# Designing a nanobody against a Bacteroides BACON domain

Target, a BACON domain-containing protein from Bacteroides (possibly one domain of it): MTVAPSSLNFTSAADNTGKTITATTKESAVSASSTETWCKTSVSGKVVTVKVIENSGASARTATVNISTASEFGSVKVTQEGTTI

Starting nanobody: QVQLVESGGGPVEAGGSLRLSCAASGRIDSNHLMAWFRQAPGKEREFLSVLFWGDGTTSIADSVKGRFTMSRDPAKITVYLQMNGLKPEDTAVYYCAAVRVTGSLTRTLLTLFDDWGQGTQVTVSS

In silico complex, binder last:
Amino acid sequence: MTVAPSSLNFTSAADNTGKTITATTKESAVSASSTETWCKTSVSGKVVTVKVIENSGASARTATVNISTASEFGSVKVTQEGTTI
Amino acid sequence: QVQLVESGGGPVEAGGSLRLSCAASGRIDSNHLMAWFRQAPGKEREFLSVLFWGDGTTSIADSVKGRFTMSRDPAKITVYLQMNGLKPEDTAVYYCAAVRVTGSLTRTLLTLFDDWGQGTQVTVSS
């Protein structure tokens, strides 16, 4: 399995539309999870949509989005900027 | 390092149910994945289910979908495998596994996990 893009970047603002990660796999669907409550995932088939809440802090923050099938695994780093930029 | 202790295996009649438990000791955080595997005599190790500790999301292998369910108790740092409608072909040693993942990577689920329990035997009689 491959995942694209291999990383996502967000501004400090909330993104309720989201950015997508597409898995290339023989399987029909994937599962996804996030390591952080501010970084939310939803899945449709092989497409993972990542949404973020506003980062009111000054510093950038990171999360990992984990994506799996019955036999395959991929992870994607998510970075959200702080508000002072 | 995570230490894993499986329990709940044993003999069961076909059509029956079992719930396996895997208690983790050591530090488990949102970057951890926990999984169930099995290995029947003369067969390769088979992935069954993974649970993402960060949000509790689970994924299950197609071969056992609708019969097996993975869950957790975060307070006890324990994962479960509920097995229903058991068949003689479910006879195997069942393993709990764990790994901590940060950053970007891709792997097979068979090669992903670092920490393994000793396994618990499930024997399904016809």

Residues are numbered sequentially along each chain, without an antibody numbering scheme. The site on the target includes the strand and loop running from Asn66 to Lys77 and a neighbouring patch from Ser33 to Glu36. The nanobody's CDR3 lies along the former, while CDR1 and CDR2 reach the latter.

All structures here are predictions, and each effect on binding is judged from how the modelled interface scores, without measurement. Each design is made from the baseline, the best design so far, and compared with it. Substitutions are always in the nanobody.

## CDR1, CDR2 and their neighbours

Design 1. Ser30 rests on target Thr35 and hydrogen-bonds to its backbone, while the backbone of Gly103 bonds to target Ser75. What follows from changing serine 30 to lysine and glycine 103 to arginine?

Result: The modelled interface improves, and this becomes the baseline. Lys30 lies against target Thr35 and forms a salt bridge with Glu36. Arg103 keeps the backbone bond, and nanobody Thr106 now meets target Gly74. Either substitution could be responsible.

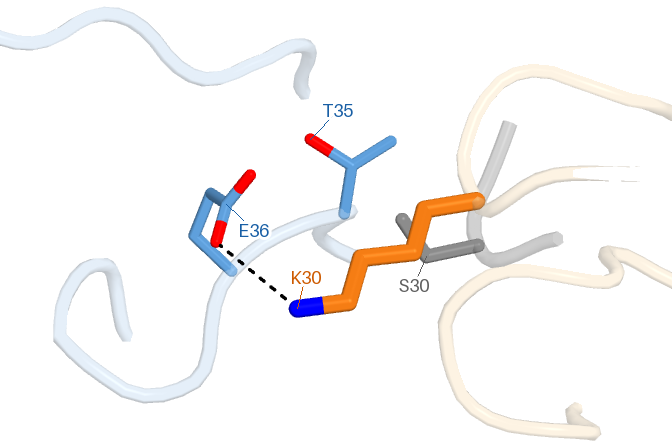
Serine 30 to lysine beside target Thr35 and Glu36, with the old side chain gray, the new one orange and target residues blue. Here and below, any dashes link polar atoms that lie close in one sampled model; the text follows the consensus of the predictions, so the two can differ.

Design 2. Asp55 contacts target Ser33 and bonds to the Ser34 backbone, Ser59 grazes Ser68, and Leu112 sits on Phe73. What happens with aspartate 55 to serine, serine 59 to glycine and leucine 112 to isoleucine?

Result: The design scores far below the baseline, with no reliable pose. Isoleucine branches nearer the backbone and may fit Phe73 poorly, but the three effects cannot be separated.

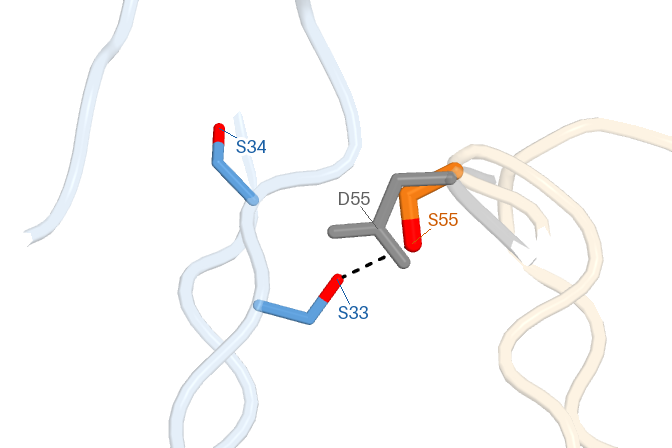
Aspartate 55 to serine, with target Ser33 and Ser34.

Design 3. Leu33 also touches target Phe73, Ser59 skims Ser68, and Ser104 bonds to the backbones of Ser6 and Lys77. How do leucine 33 to tyrosine, serine 59 to isoleucine and serine 104 to glycine fare?

Result: Predicted binding weakens sharply, and the nanobody cannot be placed with confidence. Glycine has no hydroxyl to offer, and tyrosine may crowd Phe73, though neither is tested alone.

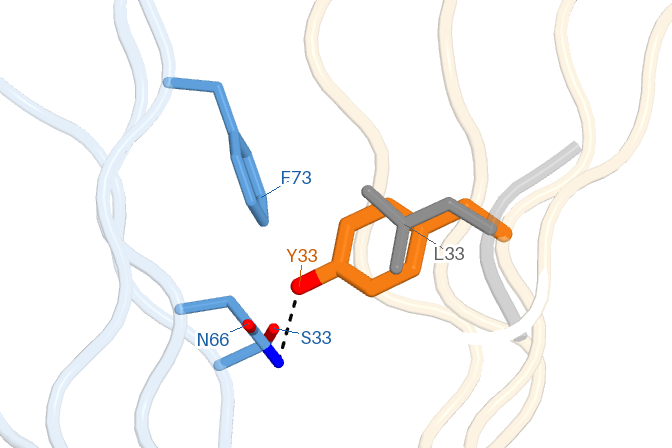
Leucine 33 to tyrosine, with target Ser33, Asn66 and Phe73.

Design 4. Phe52 covers target Ser33 and Asn66, and Thr57 leans on Ser33. What do phenylalanine 52 to isoleucine and threonine 57 to leucine do?

Result: The modelled interface deteriorates greatly. Both new side chains make only glancing contact, and nanobody Asp55 loses its bond to target Ser34. A flat ring probably covers this polar surface better than a branched chain does.

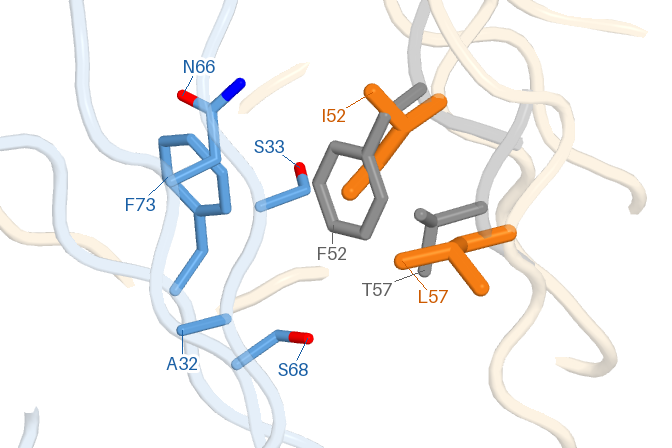
Phenylalanine 52 to isoleucine and threonine 57 to leucine, with target Ser33, Asn66 and nearby residues.

Design 5. Lys30 contacts target Thr35 and pairs with Glu36. What is the effect of returning lysine 30 to serine?

Result: The score is essentially unchanged, and the baseline stays. Ser30 regains its bond to the Thr35 backbone. The salt bridge appears dispensable, which points to Arg103 as the source of the first gain, although its contacts do not explain why.

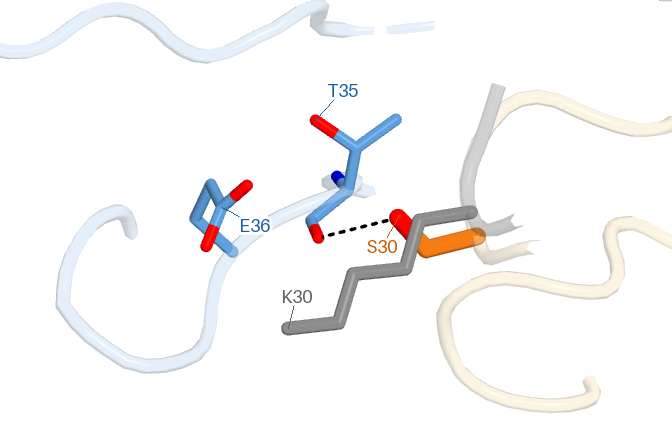
Lysine 30 to serine, with target Thr35 and Glu36.

## CDR3 along the target strand

Design 6. Leu105 lies on target Phe73 and pairs its backbone with Ser75, while Arg107 pairs its backbone with Phe73. What comes of leucine 105 to phenylalanine and arginine 107 to lysine?

Result: The pair is predicted to weaken binding. Both positions keep their contacts, though nanobody Lys30 slips off target Thr35. The contacts offer little explanation for the decline.

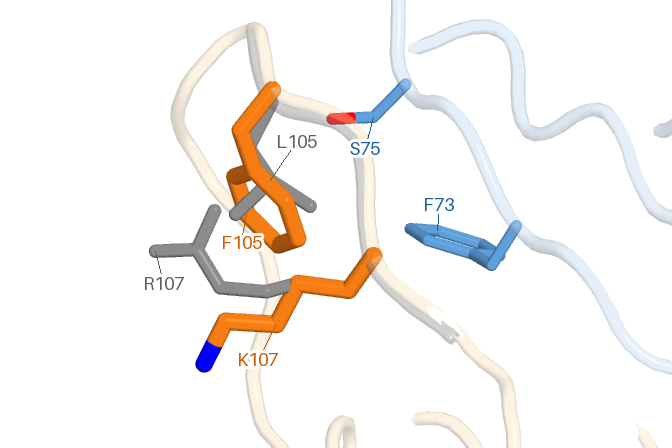
Leucine 105 to phenylalanine and arginine 107 to lysine, with target Phe73 and Ser75.

Design 7. Asp55 meets target Ser33 and Ser34, Arg103 bonds to Ser75, and Ser104 bridges Ser6 and Lys77. How does the interface respond to aspartate 55 to leucine, arginine 103 to serine and serine 104 to asparagine?

Result: It scores about level with the baseline, which is retained. Leu55 spreads over target Ser34 to Thr37, Ser103 keeps the backbone bond, and Asn104 preserves the bridge while resting against Ser6. Some packing is lost elsewhere, so gains and losses may cancel.

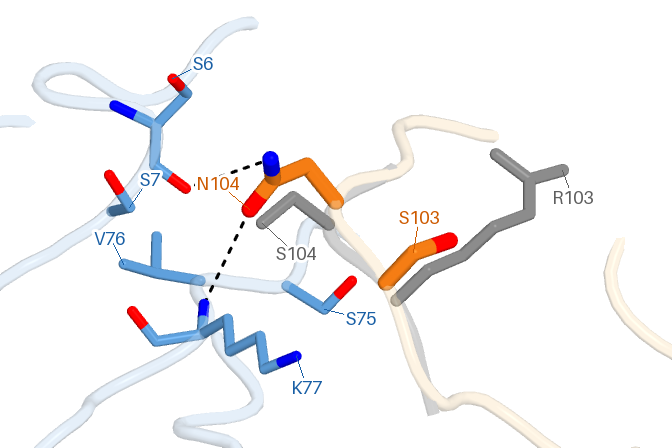
Serine 104 to asparagine and arginine 103 to serine, with target Ser6, Ser75, Lys77 and their neighbours.

Design 8. Lys30 pairs with target Glu36, Arg103 bonds to Ser75, and Leu105 touches Phe73 and Ser75. What about lysine 30 to serine, arginine 103 to glycine and leucine 105 to isoleucine?

Result: This design scores below the baseline. Ser30 trades the salt bridge for its earlier hydrogen bond, and the other two positions keep their contacts. Undoing design 1 could account for the drop, so isoleucine cannot be singled out.

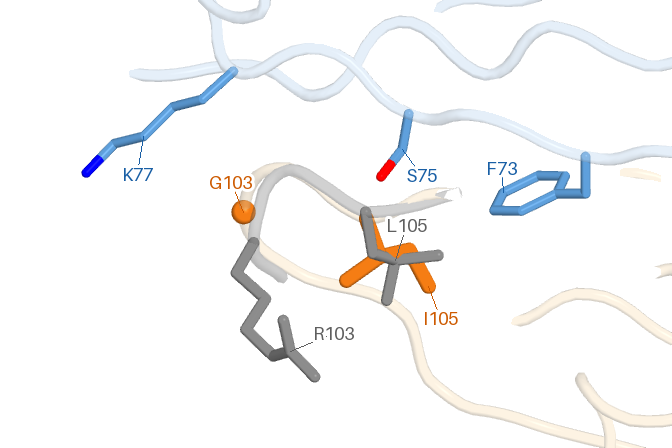
Leucine 105 to isoleucine and arginine 103 to glycine, with target Phe73, Ser75 and Lys77.

Design 9. Asp55 sits at target Ser33 and Ser34. Leu109 lies across Ser71, Glu72 and Phe73, with a backbone bond to Ser71. Where do aspartate 55 to leucine and leucine 109 to aspartate lead?

Result: The score falls steeply, and no dependable pose emerges. Leu55 is tolerated in design 7, so suspicion falls on Asp109, which would replace a hydrophobic contact with a negative charge near target Glu72.

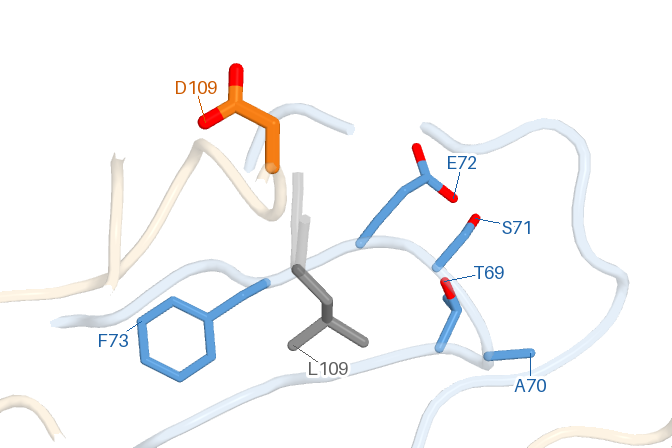
Leucine 109 to aspartate, laid onto the baseline's pose, with target Thr69 to Phe73.

Design 10. Thr102 brushes target Thr64 and Lys77, Thr106 rests on Gly74, and Arg107 pairs with the Phe73 backbone. What is predicted for threonine 102 to glutamine, threonine 106 to tyrosine and arginine 107 to methionine?

Result: Much weaker binding is predicted, and the placement is uncertain. Threonines favor extended backbones, so losing them may unsettle this stretch of CDR3, but the cause is unresolved.

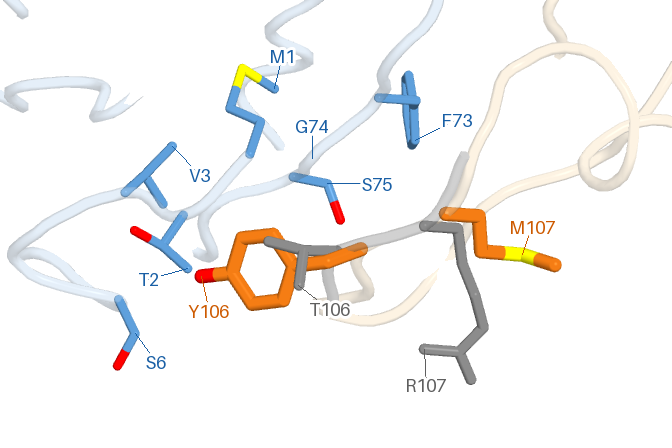
Threonine 106 to tyrosine and arginine 107 to methionine, with target Phe73 to Ser75 and residues near its N-terminus.

Design 11. Leu105 combines side-chain contact on target Phe73 with backbone bonds to Ser75. What does leucine 105 to serine do by itself?

Result: The modelled interface deteriorates severely, leaving no trustworthy pose. Serine can make the same backbone bonds, so the missing hydrophobic side chain is the likely cause. Phenylalanine and isoleucine, in designs with milder losses, both still reach Phe73.

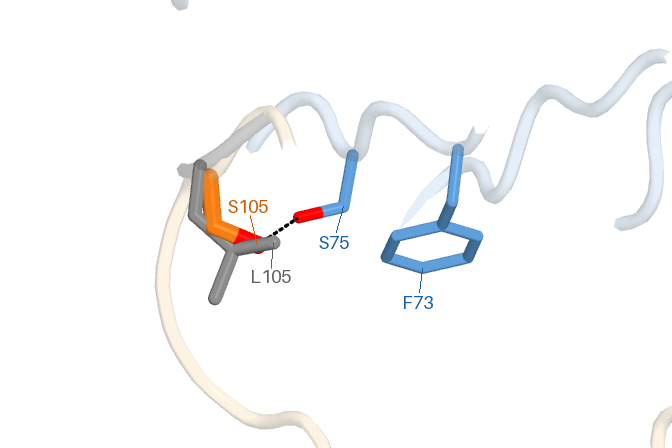
Leucine 105 to serine, with target Phe73 and Ser75.

## Around target Phe73 and Ser34

Design 12. Asp55 contacts target Ser33 and Ser34, and Leu112 borders Phe73. How do aspartate 55 to serine and leucine 112 to tyrosine compare with the baseline?

Result: They score far below it, without a convincing pose. Tyrosine may be too large beside Phe73, but Ser55 also appears in design 2, so either could be at fault.

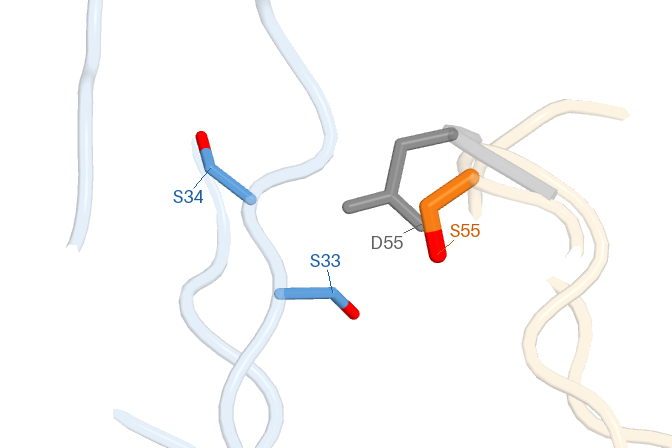
Aspartate 55 to serine, with target Ser33 and Ser34.

Design 13. Gly54 makes only faint contact with target Ser34 and Thr35. What happens on changing glycine 54 to leucine?

Result: This single substitution is predicted to weaken binding greatly, and the pose becomes unreliable. There is probably too little room for leucine, or the CDR2 turn cannot accommodate so large a residue.

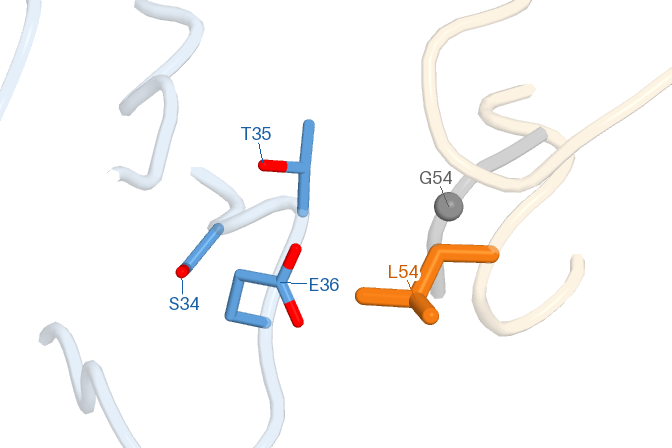
Glycine 54 to leucine, with target Ser34, Thr35 and Glu36.

Design 14. Thr108 grazes target Ser71 and Glu72, Leu109 spans Ser71 to Phe73, and Leu112 touches Phe73. What follows from threonine 108 to asparagine, leucine 109 to phenylalanine and leucine 112 to tyrosine?

Result: Scoring far below the baseline, the design has no well-defined pose. Every design that replaces Leu112 fares this way, though always with other substitutions, so little can be concluded about Phe109.

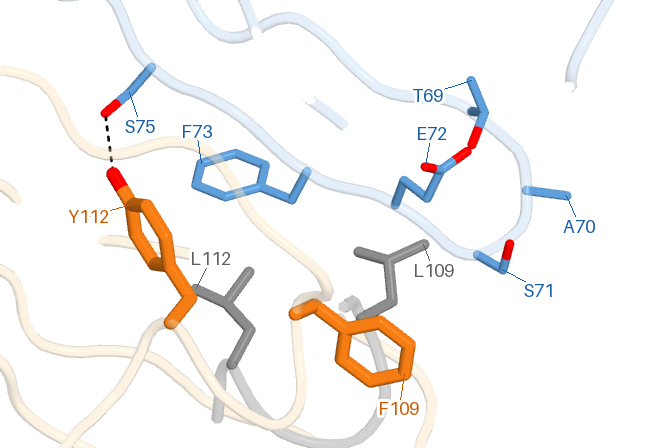
Leucine 109 to phenylalanine and leucine 112 to tyrosine, with target Thr69 to Phe73 and Ser75.

Design 15. Leu109 lies over target Ser71, Glu72 and Phe73. What is the effect of leucine 109 to tryptophan?

Result: The modelled interface improves, giving a new baseline. Trp109 keeps those contacts, extends to target Ser68, and hydrogen-bonds to the backbones of Thr69 and Ala70. Its broad ring and NH donor seem to suit this loop, outweighing packing lost by nanobody Phe47, Phe52 and Thr57.

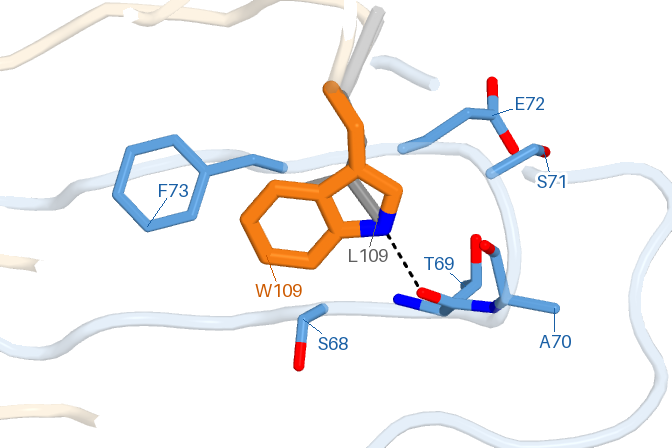
Leucine 109 to tryptophan, with target Ser68 to Phe73.

Design 16. Leu33, Phe52 and Leu105 now all touch target Phe73, with Phe52 also on Asn66. How do leucine 33 to tryptophan, phenylalanine 52 to asparagine and leucine 105 to serine fare?

Result: Predicted binding is far weaker. Trp33 reaches target Asn66 and Phe73, Asn52 bonds to Ser33, and Ser105 adds a bond to Ser75. Positions 52 and 105 both leave Phe73, however, and the new hydrogen bonds apparently cannot replace that hydrophobic cover.

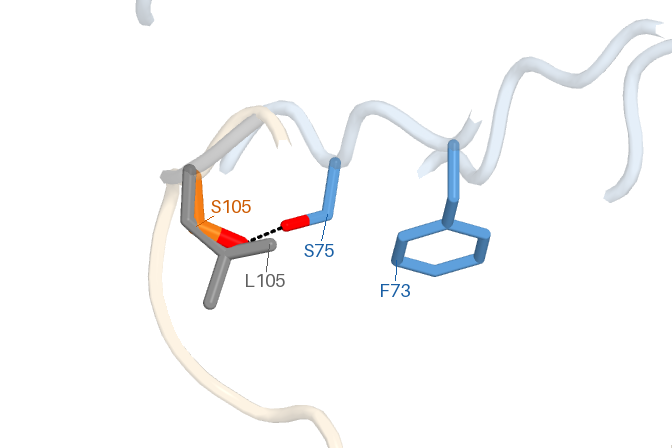
Leucine 105 to serine, with target Phe73 and Ser75.

Design 17. Thr57 now only skims target Ser33, and Arg107 pairs with the Phe73 backbone. What do threonine 57 to glutamate and arginine 107 to asparagine do?

Result: The score drops far below the baseline. Yet Glu57 and nanobody Phe52 both settle against target Ser33, and Asn107 keeps the backbone bond. The contacts do not account for the loss.

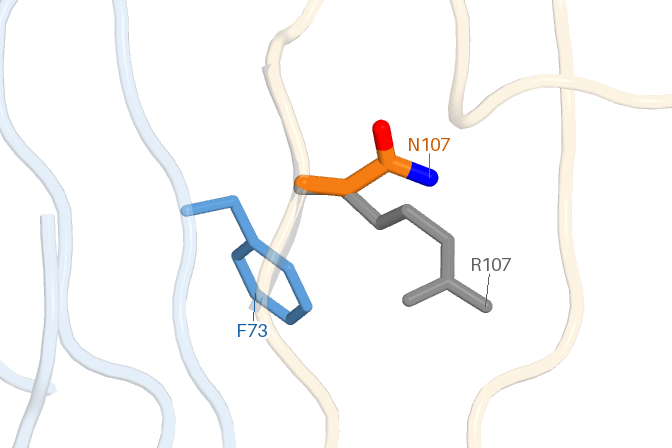
Arginine 107 to asparagine, with target Phe73.

## The rim formed by CDR1 and CDR2

Design 18. Lys30 pairs with target Glu36, Asn31 lightly touches Thr35 and Thr64, and Gly54 grazes Ser34 and Thr35. What comes of lysine 30 to serine, asparagine 31 to tyrosine and glycine 54 to alanine?

Result: The combination is predicted to strengthen binding and becomes the baseline. Tyr31 lies against target Thr35, Glu36, Ala63 and Thr64, hydrogen-bonding to Thr35, Glu36 and the Thr62 backbone. Ser30 again bonds to Thr35, Ala54 stays in light contact, and some packing is lost elsewhere. Tyrosine's ring and hydroxyl are the likeliest source of the gain, though no design isolates it.

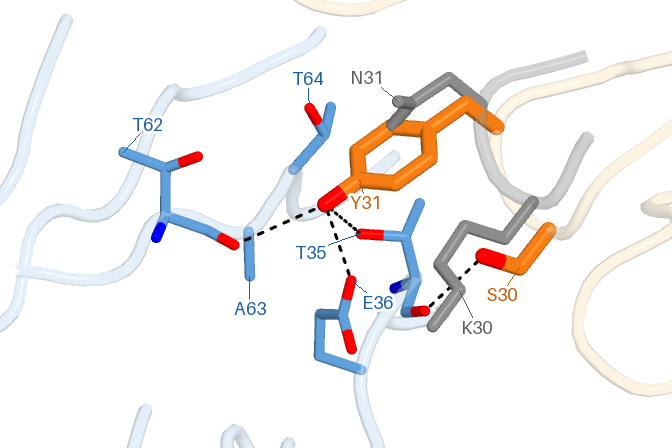
Asparagine 31 to tyrosine and lysine 30 to serine, with target Thr35, Glu36 and Thr62 to Thr64.

Design 19. Leu33 rests on target Phe73, while Asp55 now just brushes Ser33. What happens with leucine 33 to tryptophan and aspartate 55 to tyrosine?

Result: The modelled interface deteriorates sharply, with no credible pose. Each design with an aromatic residue at nanobody position 33 scores poorly, suggesting crowding, but Tyr55 may contribute.

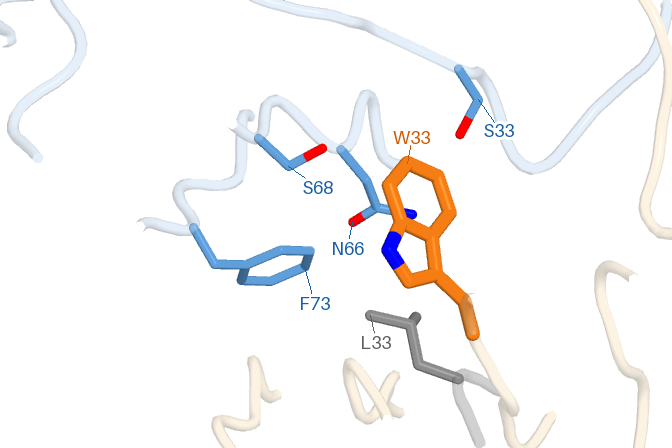
Leucine 33 to tryptophan, with target Ser33, Asn66, Ser68 and Phe73.

## What this target wants

Design 18 is the best overall, with a confidently predicted interface that scores far above the start. It carries Tyr31, Ala54, Arg103 and Trp109, with position 30 back at serine.

Final nanobody: QVQLVESGGGPVEAGGSLRLSCAASGRIDSYHLMAWFRQAPGKEREFLSVLFWADGTTSIADSVKGRFTMSRDPAKITVYLQMNGLKPEDTAVYYCAAVRVTRSLTRTWLTLFDDWGQGTQVTVSS

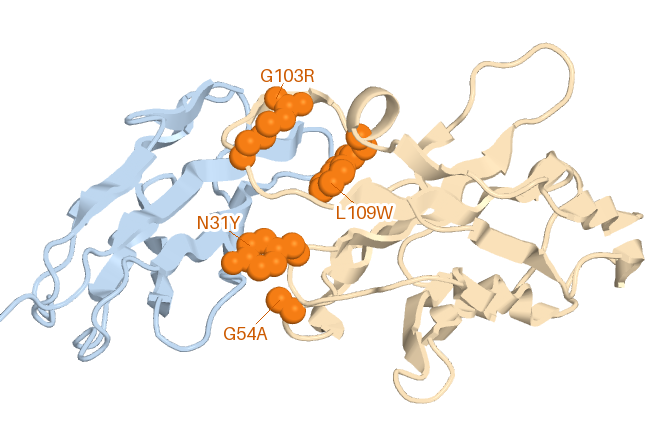
The final complex, with the target pale blue, the nanobody pale orange and side chains that differ from the start as orange spheres.

The predictions favor hydrophobic cover for target Phe73, supplied by nanobody Leu33, Val101, Leu105, Trp109 and Leu112. They also favor a CDR3 whose backbone pairs with the target strand at positions 105 and 107, with a polar side chain at 104 bridging target Ser6 and Lys77. Arginine appears preferable to glycine at 103, for reasons the contacts leave open.

At the edges, the models favor aromatic side chains that can also hydrogen-bond: tryptophan at 109 for the target's Ser68 to Phe73 stretch, and probably tyrosine at 31 between Thr35 and Thr64. Phe52 is best kept against target Asn66, and position 54 should stay small. Position 30 accepts serine or lysine.

The clearest things to avoid, on these predictions, are serine at 105 and leucine at 54. Evidence from combined substitutions also cautions against a negative charge at 109, aromatic residues at 33, and replacing Arg107 or Leu112.